# A nanobody meets ribosomal protein uL24

Our starting design is a 126-residue nanobody that rests its CDR2 and CDR3 loops against the strands and loops of bacterial uL24, a protein of the large ribosomal subunit.

Here is the target: MRLRVGDRVKVITGKDVGQVSRISRVIPKMNKVIVEGVNTARRHQRPQSGTMQGGIIDKDMPIDASNVMIVCEECGPTKVGKRFDDRGKHRVCRKCGGDL

And here is the binder: EVQLVESGGGVVQPGGSLRLSCAASGFTLSSYAMYWYRQAAGIERELIASIFRKGYKDYVDSVKGRFTISRDNSENTMYLQMNSLRAEDTGLYYCAKDYGSRGGYLGGGGLLADVWGQGTLVTVSS

The two are predicted to dock like this:
């Protein structure tokens, strides 16, 4: 998976299309990511320990990694390129060549 | 030191227009990706428009074609031109500065910003 926690991404399909936010979690095994504020679902949280009241909480649910596009701070939404140098392989913006 | 100040909010009828301003101090506005967010009552802040360092502009579908983000680098000011306003556009509008560094993640809720303005209220009455 080329996406990493902390990447700026744009949602390019689904109910949240057009949202630009940050990846909070990567789930490589399922090719999914969690993007903050995207695909949010209400979940019942059960009470824990004695009289504490549970409630309804918002939880960001995974989306397919193919539903997002990485965002370059310089150029906006972009494709991931690769560069090989003394540090090895690393990600670059295909538009400006800057590190991602 | 680093501040963003929004202005230009007000009450407008459906179909009307408003121009919001975001004056930046303590940093050069064009050196960062900049954003407009809005927040309606009972809803989390929503990113609605972005302008990136090289000038690429992006919008959520609900405002695309009606709102235009722009900036004037000589005045260190960003703008949001809002046309064809609807009742659902009512809310508190914030300008926001991108965090800039990939290691500077500051918190949840889908927010990309480390500096916020105070907000300017837009009311579309119908």
């Amino acid at each position: 998976m080329r996406l990493r926690v902390g990447d700026r991404v744009k949602v390019i399909t689904g109910k949240d299309v057009g949202q630009v936010s940050r990846i909070s979690r990567v789930i490589p095994k399922m090719n999914k990511v969690i993007v903050e504020g995207v695909n949010t679902a209400r979940r019942h949280q059960r009470p824990q320990s004695g009289t504490m009241q549970g409630g309804i909480i918002d939880k960001d649910m995974p989306i397919d990694a193919s539903n997002v596009m990485i965002v370059c701070e310089e150029c906006g939404p972009t494709k991931v390129g690769k560069r090989f140098d003394d540090r090895g392989k690393h990600r670059v913006c295909r538009k400006c060549g800057g590190d991602l | 030191e680093v501040q963003l100040v929004e202005s230009g909010g007000g009450v407008v009828q459906p179909g009307g227009s408003l121009r919001l301003s975001c004056a930046a101090s303590g940093f050069t506005l064009s050196s960062y990706a900049m954003y407009w967010y809005r927040q309606a009552a009972g809803i989390e802040r929503e990113l609605i428009a972005s302008i990136f360092r090289k000038g690429y502009k992006d919008y959520v579908d609900s405002v695309k074609g009606r709102f235009t983000i722009s900036r004037d680098n000589s005045e260190n000011t960003m703008y949001l031109q809002m046309n064809s306003l609807r009742a659902e556009d009512t809310g508190l509008y914030y300008c926001a500065k991108d965090y800039g560094s990939r290691g500077g993640y500051l918190g949840g809720g889908g927010l990309l910003a480390d500096v916020w303005g105070q907000g300017t209220l837009v009311t579309v009455s119908s």

We number each chain sequentially, without an antibody scheme. The binder's CDR2 lies along target V71 to P77, while binder D58 and D98 form salt bridges with target K10 and R8, respectively. Binder L47 and L112 both lean on target V20.

Every structure and binding effect here is computed, so take each as a plausible guess that nobody has measured. We always mutate the binder, starting from the best design so far, the baseline.

## 1. Y99V+S101P

We begin in CDR3, where Y99 hydrogen-bonds to target G6, R8 and R22, and S101 grazes that same R8. Carrying Y99V+S101P, the binder forms a stronger predicted interaction than the starting design, so this becomes our baseline.

V99 gives up those hydrogen bonds, but P101 now rests against target E73, and the framework gains contacts with target G18 and Q19. Proline may also stiffen the loop, though we cannot credit either mutation alone.

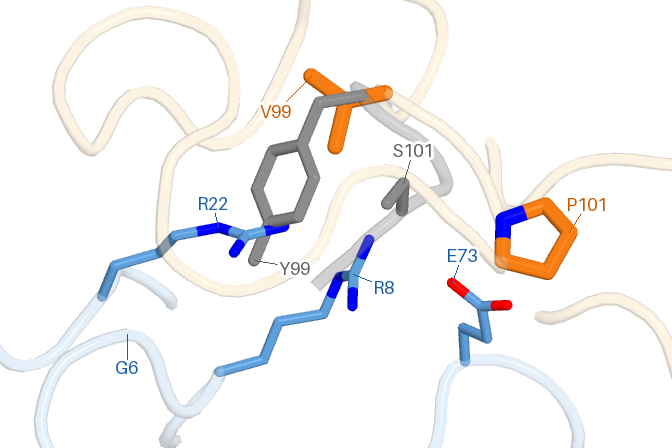
Y99V+S101P, with old side chains gray, new ones orange, and target G6, R8, R22 and E73 blue. These views use one predicted model apiece and draw its polar contacts as dashes; a bond that most other predictions lack is treated as absent in the text.

## 2. F52N+L111D

In CDR2, F52 covers target V71, E73 and C75 to P77, while CDR3's L111 brushes target R22. Once F52N+L111D is made, the binder is expected to grip far more loosely than the baseline.

No reliable pose emerges. Trading two hydrophobic side chains for polar ones plausibly removes needed packing.

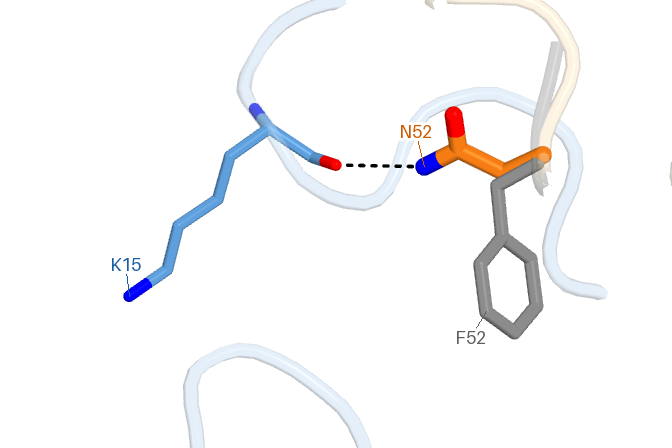
F52N near target K15, with the old binder overlaid on the new pose.

## 3. D98Q+V99Y

Binder D98 pairs with target R8, and V99 only skims target R8 and R22. By the model's reckoning, the D98Q+V99Y variant is a far weaker binder than the baseline.

Its placement is uncertain. Since the starting design docks with tyrosine at 99, I suspect the lost negative charge.

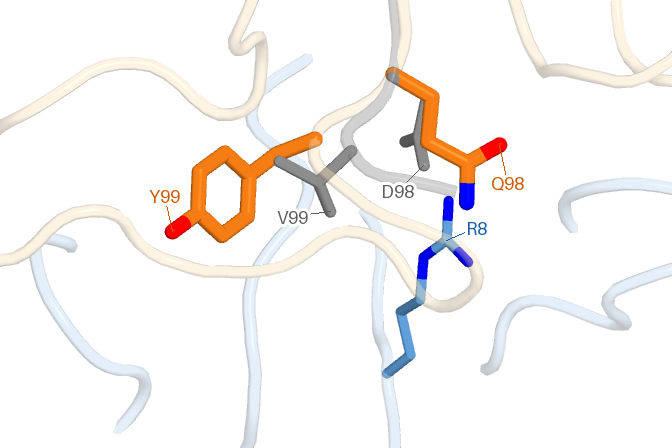
D98Q+V99Y near target R8, with the old binder overlaid on the new pose.

## 4. D98P+L112Y

Target R8 has both these CDR3 residues as partners: D98 supplies a salt bridge, and L112 lies against it and target V20. Carrying D98P+L112Y, the binder forms a much weaker modelled interaction than the baseline.

We get no trustworthy pose. Proline removes the charge and constrains the backbone, while tyrosine may be too bulky.

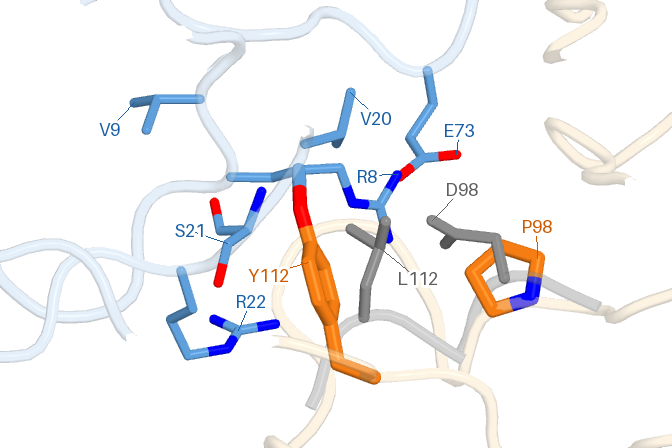
D98P+L112Y among target R8, V20, S21, R22 and E73.

## 5. R53E+K54W

Back in CDR2, R53 forms salt bridges with target E73 and E74, and K54 bonds backbone to backbone with the latter. Once R53E+K54W is made, the predicted grip is far looser than the baseline's.

The binder finds no convincing position. A glutamate facing two target glutamates would probably be repelled.

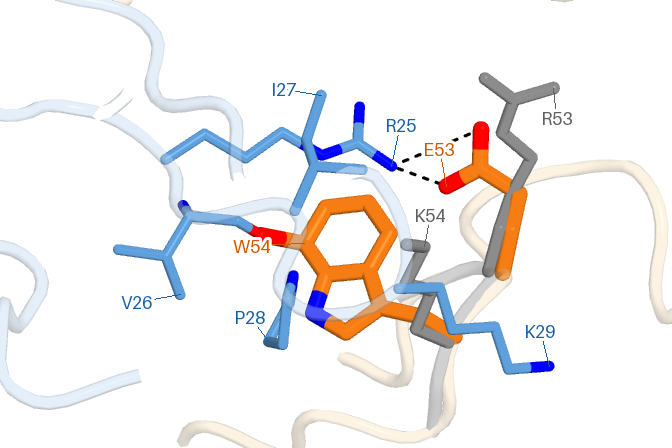
R53E+K54W near target R25 to K29, with the old binder overlaid on the new pose.

## 6. K54G+L112D

Binder K54 sits against target E74, and L112 against target R8 and V20. The model rates the K54G+L112D variant a weaker binder than the baseline.

The pose changes, and G54 makes a backbone hydrogen bond with target E73. Binder D112 ends up near target E36, so a hydrophobic contact gives way to a likely repulsion.

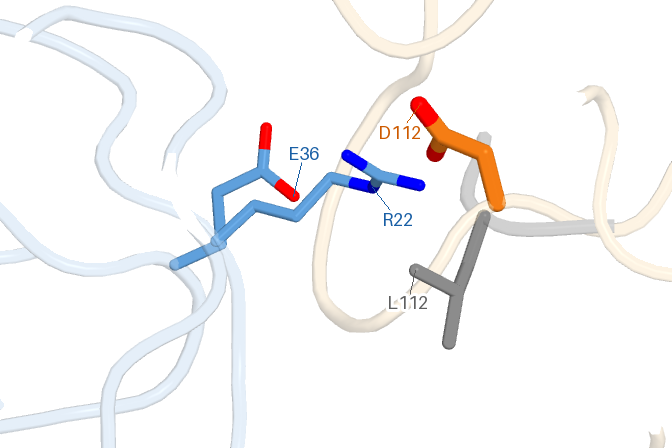
L112D near target R22 and E36, with the old binder overlaid on the new pose.

## 7. R53S+D58F

Both CDR2 residues here meet opposite charges: R53 faces target E73 and E74, and D58 faces target K10. Carrying R53S+D58F, the binder is predicted to interact far more weakly than the baseline.

There is no dependable pose to inspect, but neither replacement can form a salt bridge, which may explain the loss.

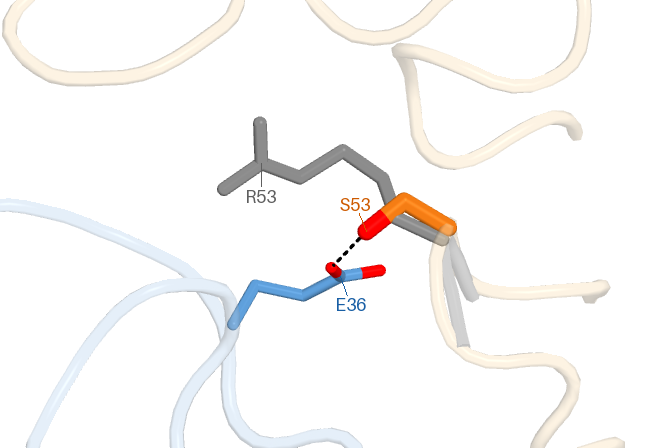
R53S near target E36, with the old binder overlaid on the new pose.

## 8. F52I+G109N

Binder F52 lies across target V71 and the following loop, while G109 in CDR3 just reaches target E36. Once F52I+G109N is made, we expect a much looser grip than the baseline's.

The docking is unresolved. Branched isoleucine may fit poorly where a flat ring sits, or CDR3 may need glycine's flexibility.

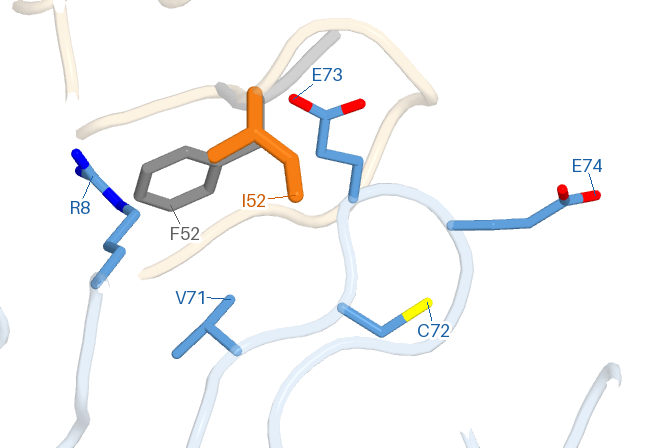
F52I near target R8 and V71 to E74, with the old binder overlaid on the new pose.

## 9. R53Y+G104L

Binder R53 holds target E73 and E74 by charge, and G104 in CDR3 hardly meets target G6. By the model's reckoning, the R53Y+G104L variant is a stronger binder than the baseline, and we carry both mutations forward.

Y53 lies against target E73 and bonds to it through its backbone, while L104 contacts target G6. The pose shifts: binder G55 gains a backbone bond with target E73, and binder F52 trades target C75 and G76 for R8. Apparently the salt bridges at 53 are dispensable in this arrangement.

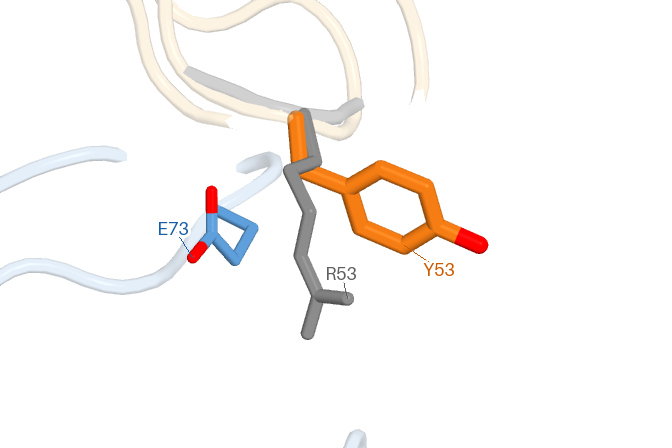
R53Y near target E73, with the old binder overlaid on the new pose.

## 10. Y56F+D58T

In CDR2, Y56 now spans target V71 and E74 to P77, while D58 touches target V20 and pairs with target K10. Carrying Y56F+D58T, the binder forms a far weaker computed interaction than the baseline.

No pose is credible. Phenylalanine keeps the ring, which makes the lost salt bridge my first suspect, although the hydroxyl could matter too.

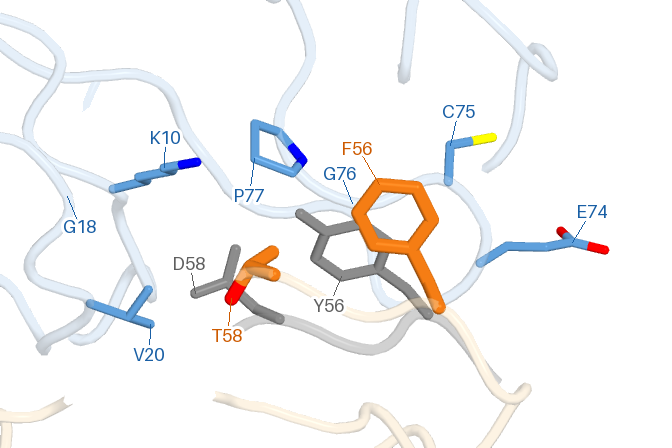
Y56F+D58T beside target K10, V20 and E74 to P77.

## 11. K54R+L104G

Binder K54 rests on target E73 and E74, and L104 on target G6. Once K54R+L104G is made, the binder is predicted to grip more tightly than the baseline, which it replaces.

R54 keeps both contacts and adds a backbone hydrogen bond with target E73, while the restored glycine makes no lasting contact. Arginine may seat CDR2 better against the acidic loop, and the leucine seems unnecessary.

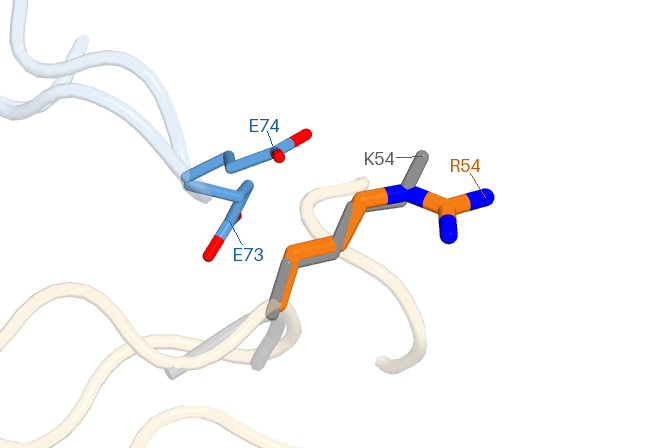
K54R beside target E73 and E74.

## 12. A33D+Y105N

A33 in CDR1 grazes target R8, and Y105 in CDR3 covers target V5, G6 and R22. The model judges the A33D+Y105N variant a far weaker binder than the baseline.

An aspartate near arginine sounds attractive, yet no reliable pose results. Perhaps it cannot fit, or losing the aromatic ring outweighs any gain.

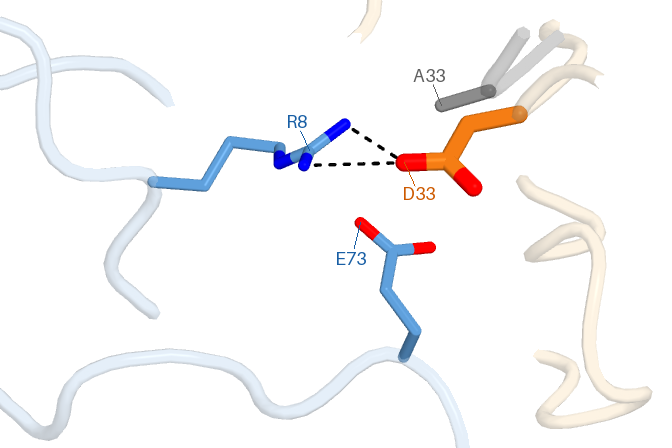
A33D beside target R8 and E73.

## 13. F52Y+G110S

Binder F52 nestles against target R8, V71 and E73, while G110 in CDR3 skims target R22 to S24 and E36. Carrying F52Y+G110S, the binder forms a much weaker predicted interaction than the baseline.

Y52 keeps the same neighbours, and S110 even hydrogen-bonds to target E36. Other contacts appear too, but binder G55 loses its backbone bond, and binder Y56 and D58 lose some packing. A disturbed CDR2 is plausible, though the contacts hardly explain so large a drop.

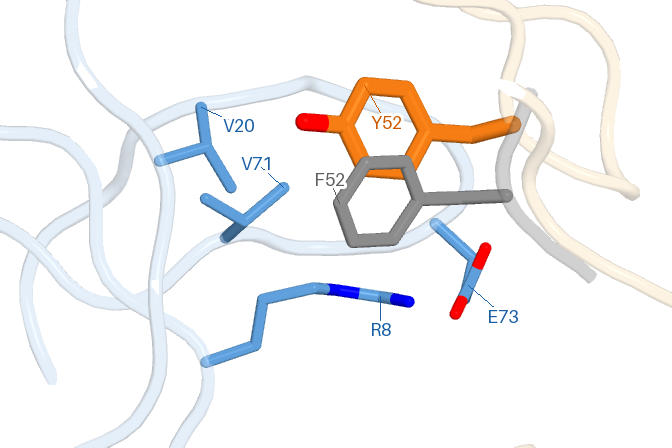
F52Y among target R8, V20, V71 and E73.

## 14. R54H+Y105N

Binder R54 engages target E73 and E74, and Y105 lies over target V5, G6 and R22. Once R54H+Y105N is made, the modelled grip is far looser than the baseline's.

The binder cannot be placed reliably. Both designs with Y105N fare badly, which casts suspicion on it, but histidine also gives up most of the positive charge.

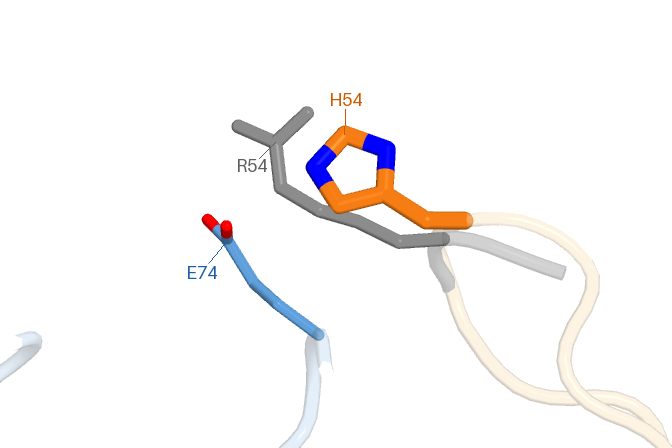
R54H near target E74, with the old binder overlaid on the new pose.

## 15. F52Q+Y53W

These CDR2 neighbours share target E73, with F52 also reaching target R8 and V71. By the model's reckoning, the F52Q+Y53W variant binds far more weakly than the baseline.

Without a settled pose, we can only guess that glutamine is too polar or tryptophan too large.

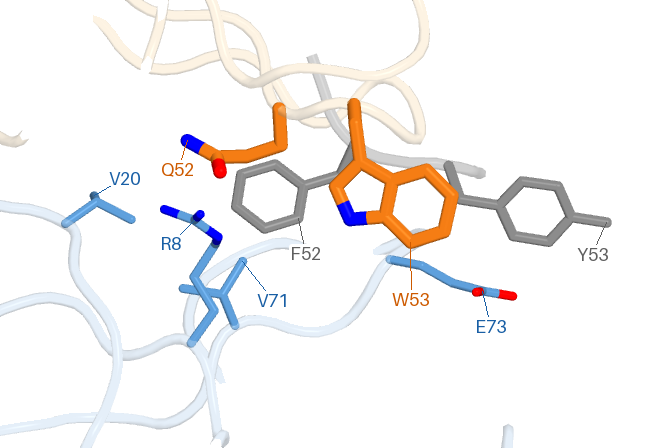
F52Q+Y53W among target R8, V20, V71 and E73.

## 16. F52M+Y105R

Here we change two rings: F52, against target R8, V71 and E73, and Y105, against target V5, G6 and R22. Carrying F52M+Y105R, the binder is computed to interact far more weakly than the baseline.

M52 retains its partners, but R105 has no stable contact, perhaps because target R22 repels it. Binder Y56 and D58 also lose touch with target V71 and V20, respectively, so methionine may share the blame.

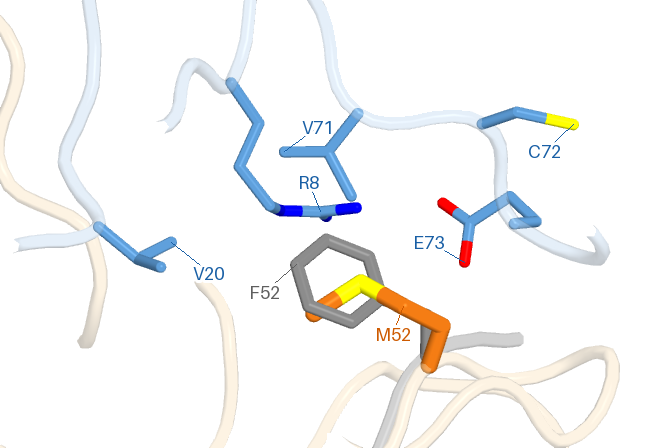
F52M among target R8, V20 and V71 to E73.

## 17. R54K+V99K

Binder R54 contacts target E74 and bonds to the backbone of target E73, while V99 brushes target R22. Once R54K+V99K is made, the binder is expected to grip more loosely than the baseline.

K54 keeps the packing but loses that bond, and K99 remains marginal. This mirrors design 11 and suggests arginine suits position 54, though neither comparison isolates it.

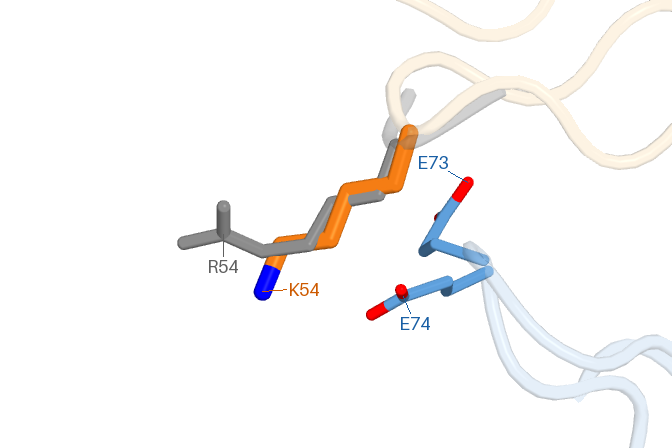
R54K beside target E73 and E74.

## 18. R54Y+G110D

Binder R54 faces the target's acidic E73 and E74, and G110 lightly touches target R22 to S24 and E36. The model considers the R54Y+G110D variant a much weaker binder than the baseline.

No dependable pose appears. Removing a positive charge near two glutamates and adding a negative one near a third could both hurt.

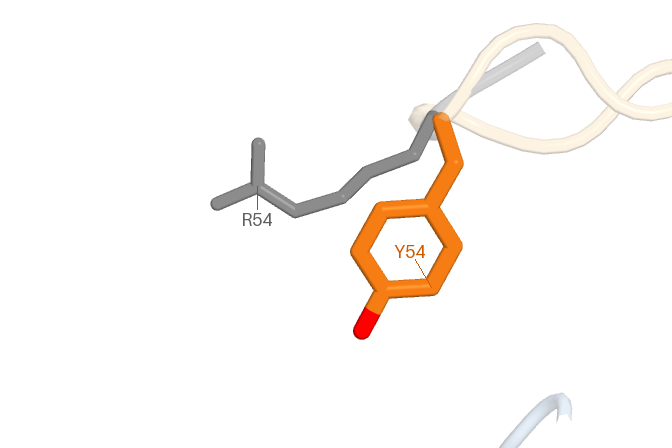
R54Y, with the old binder overlaid on the new pose and no target residue near enough to draw.

## What this target wants

The best design is number 11, which differs from the start by R53Y+K54R+Y99V+S101P. It is predicted to bind far better than the start, with moderate confidence in its interface.

Here is its sequence: EVQLVESGGGVVQPGGSLRLSCAASGFTLSSYAMYWYRQAAGIERELIASIFYRGYKDYVDSVKGRFTISRDNSENTMYLQMNSLRAEDTGLYYCAKDVGPRGGYLGGGGLLADVWGQGTLVTVSS

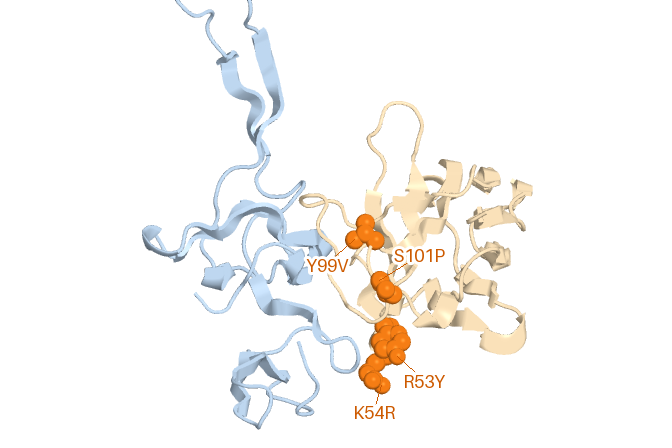
The final complex, with the target pale blue, the binder pale orange, and side chains that differ from the start as orange spheres.

The predictions favor a CDR2 whose backbone, from 53 to 56, hydrogen-bonds to target E73. They favor phenylalanine at 52 against target R8 and V71, tyrosines at 53 and 56, and arginine at 54 beside the target's glutamates. Around that core, they favor binder aspartates at 58, for target K10, and at 98, for target R8 and R22. Binder Y105, L112 and L47 supply further packing, with valine at 99 and proline at 101 retained in CDR3.

Because the mutations come in pairs, each individual preference is an inference. Still, the predictions argue against replacing binder F52, even with something similar, and against removing either aspartate or the ring at 105. They also discourage new acidic side chains near target E36, E73 or E74.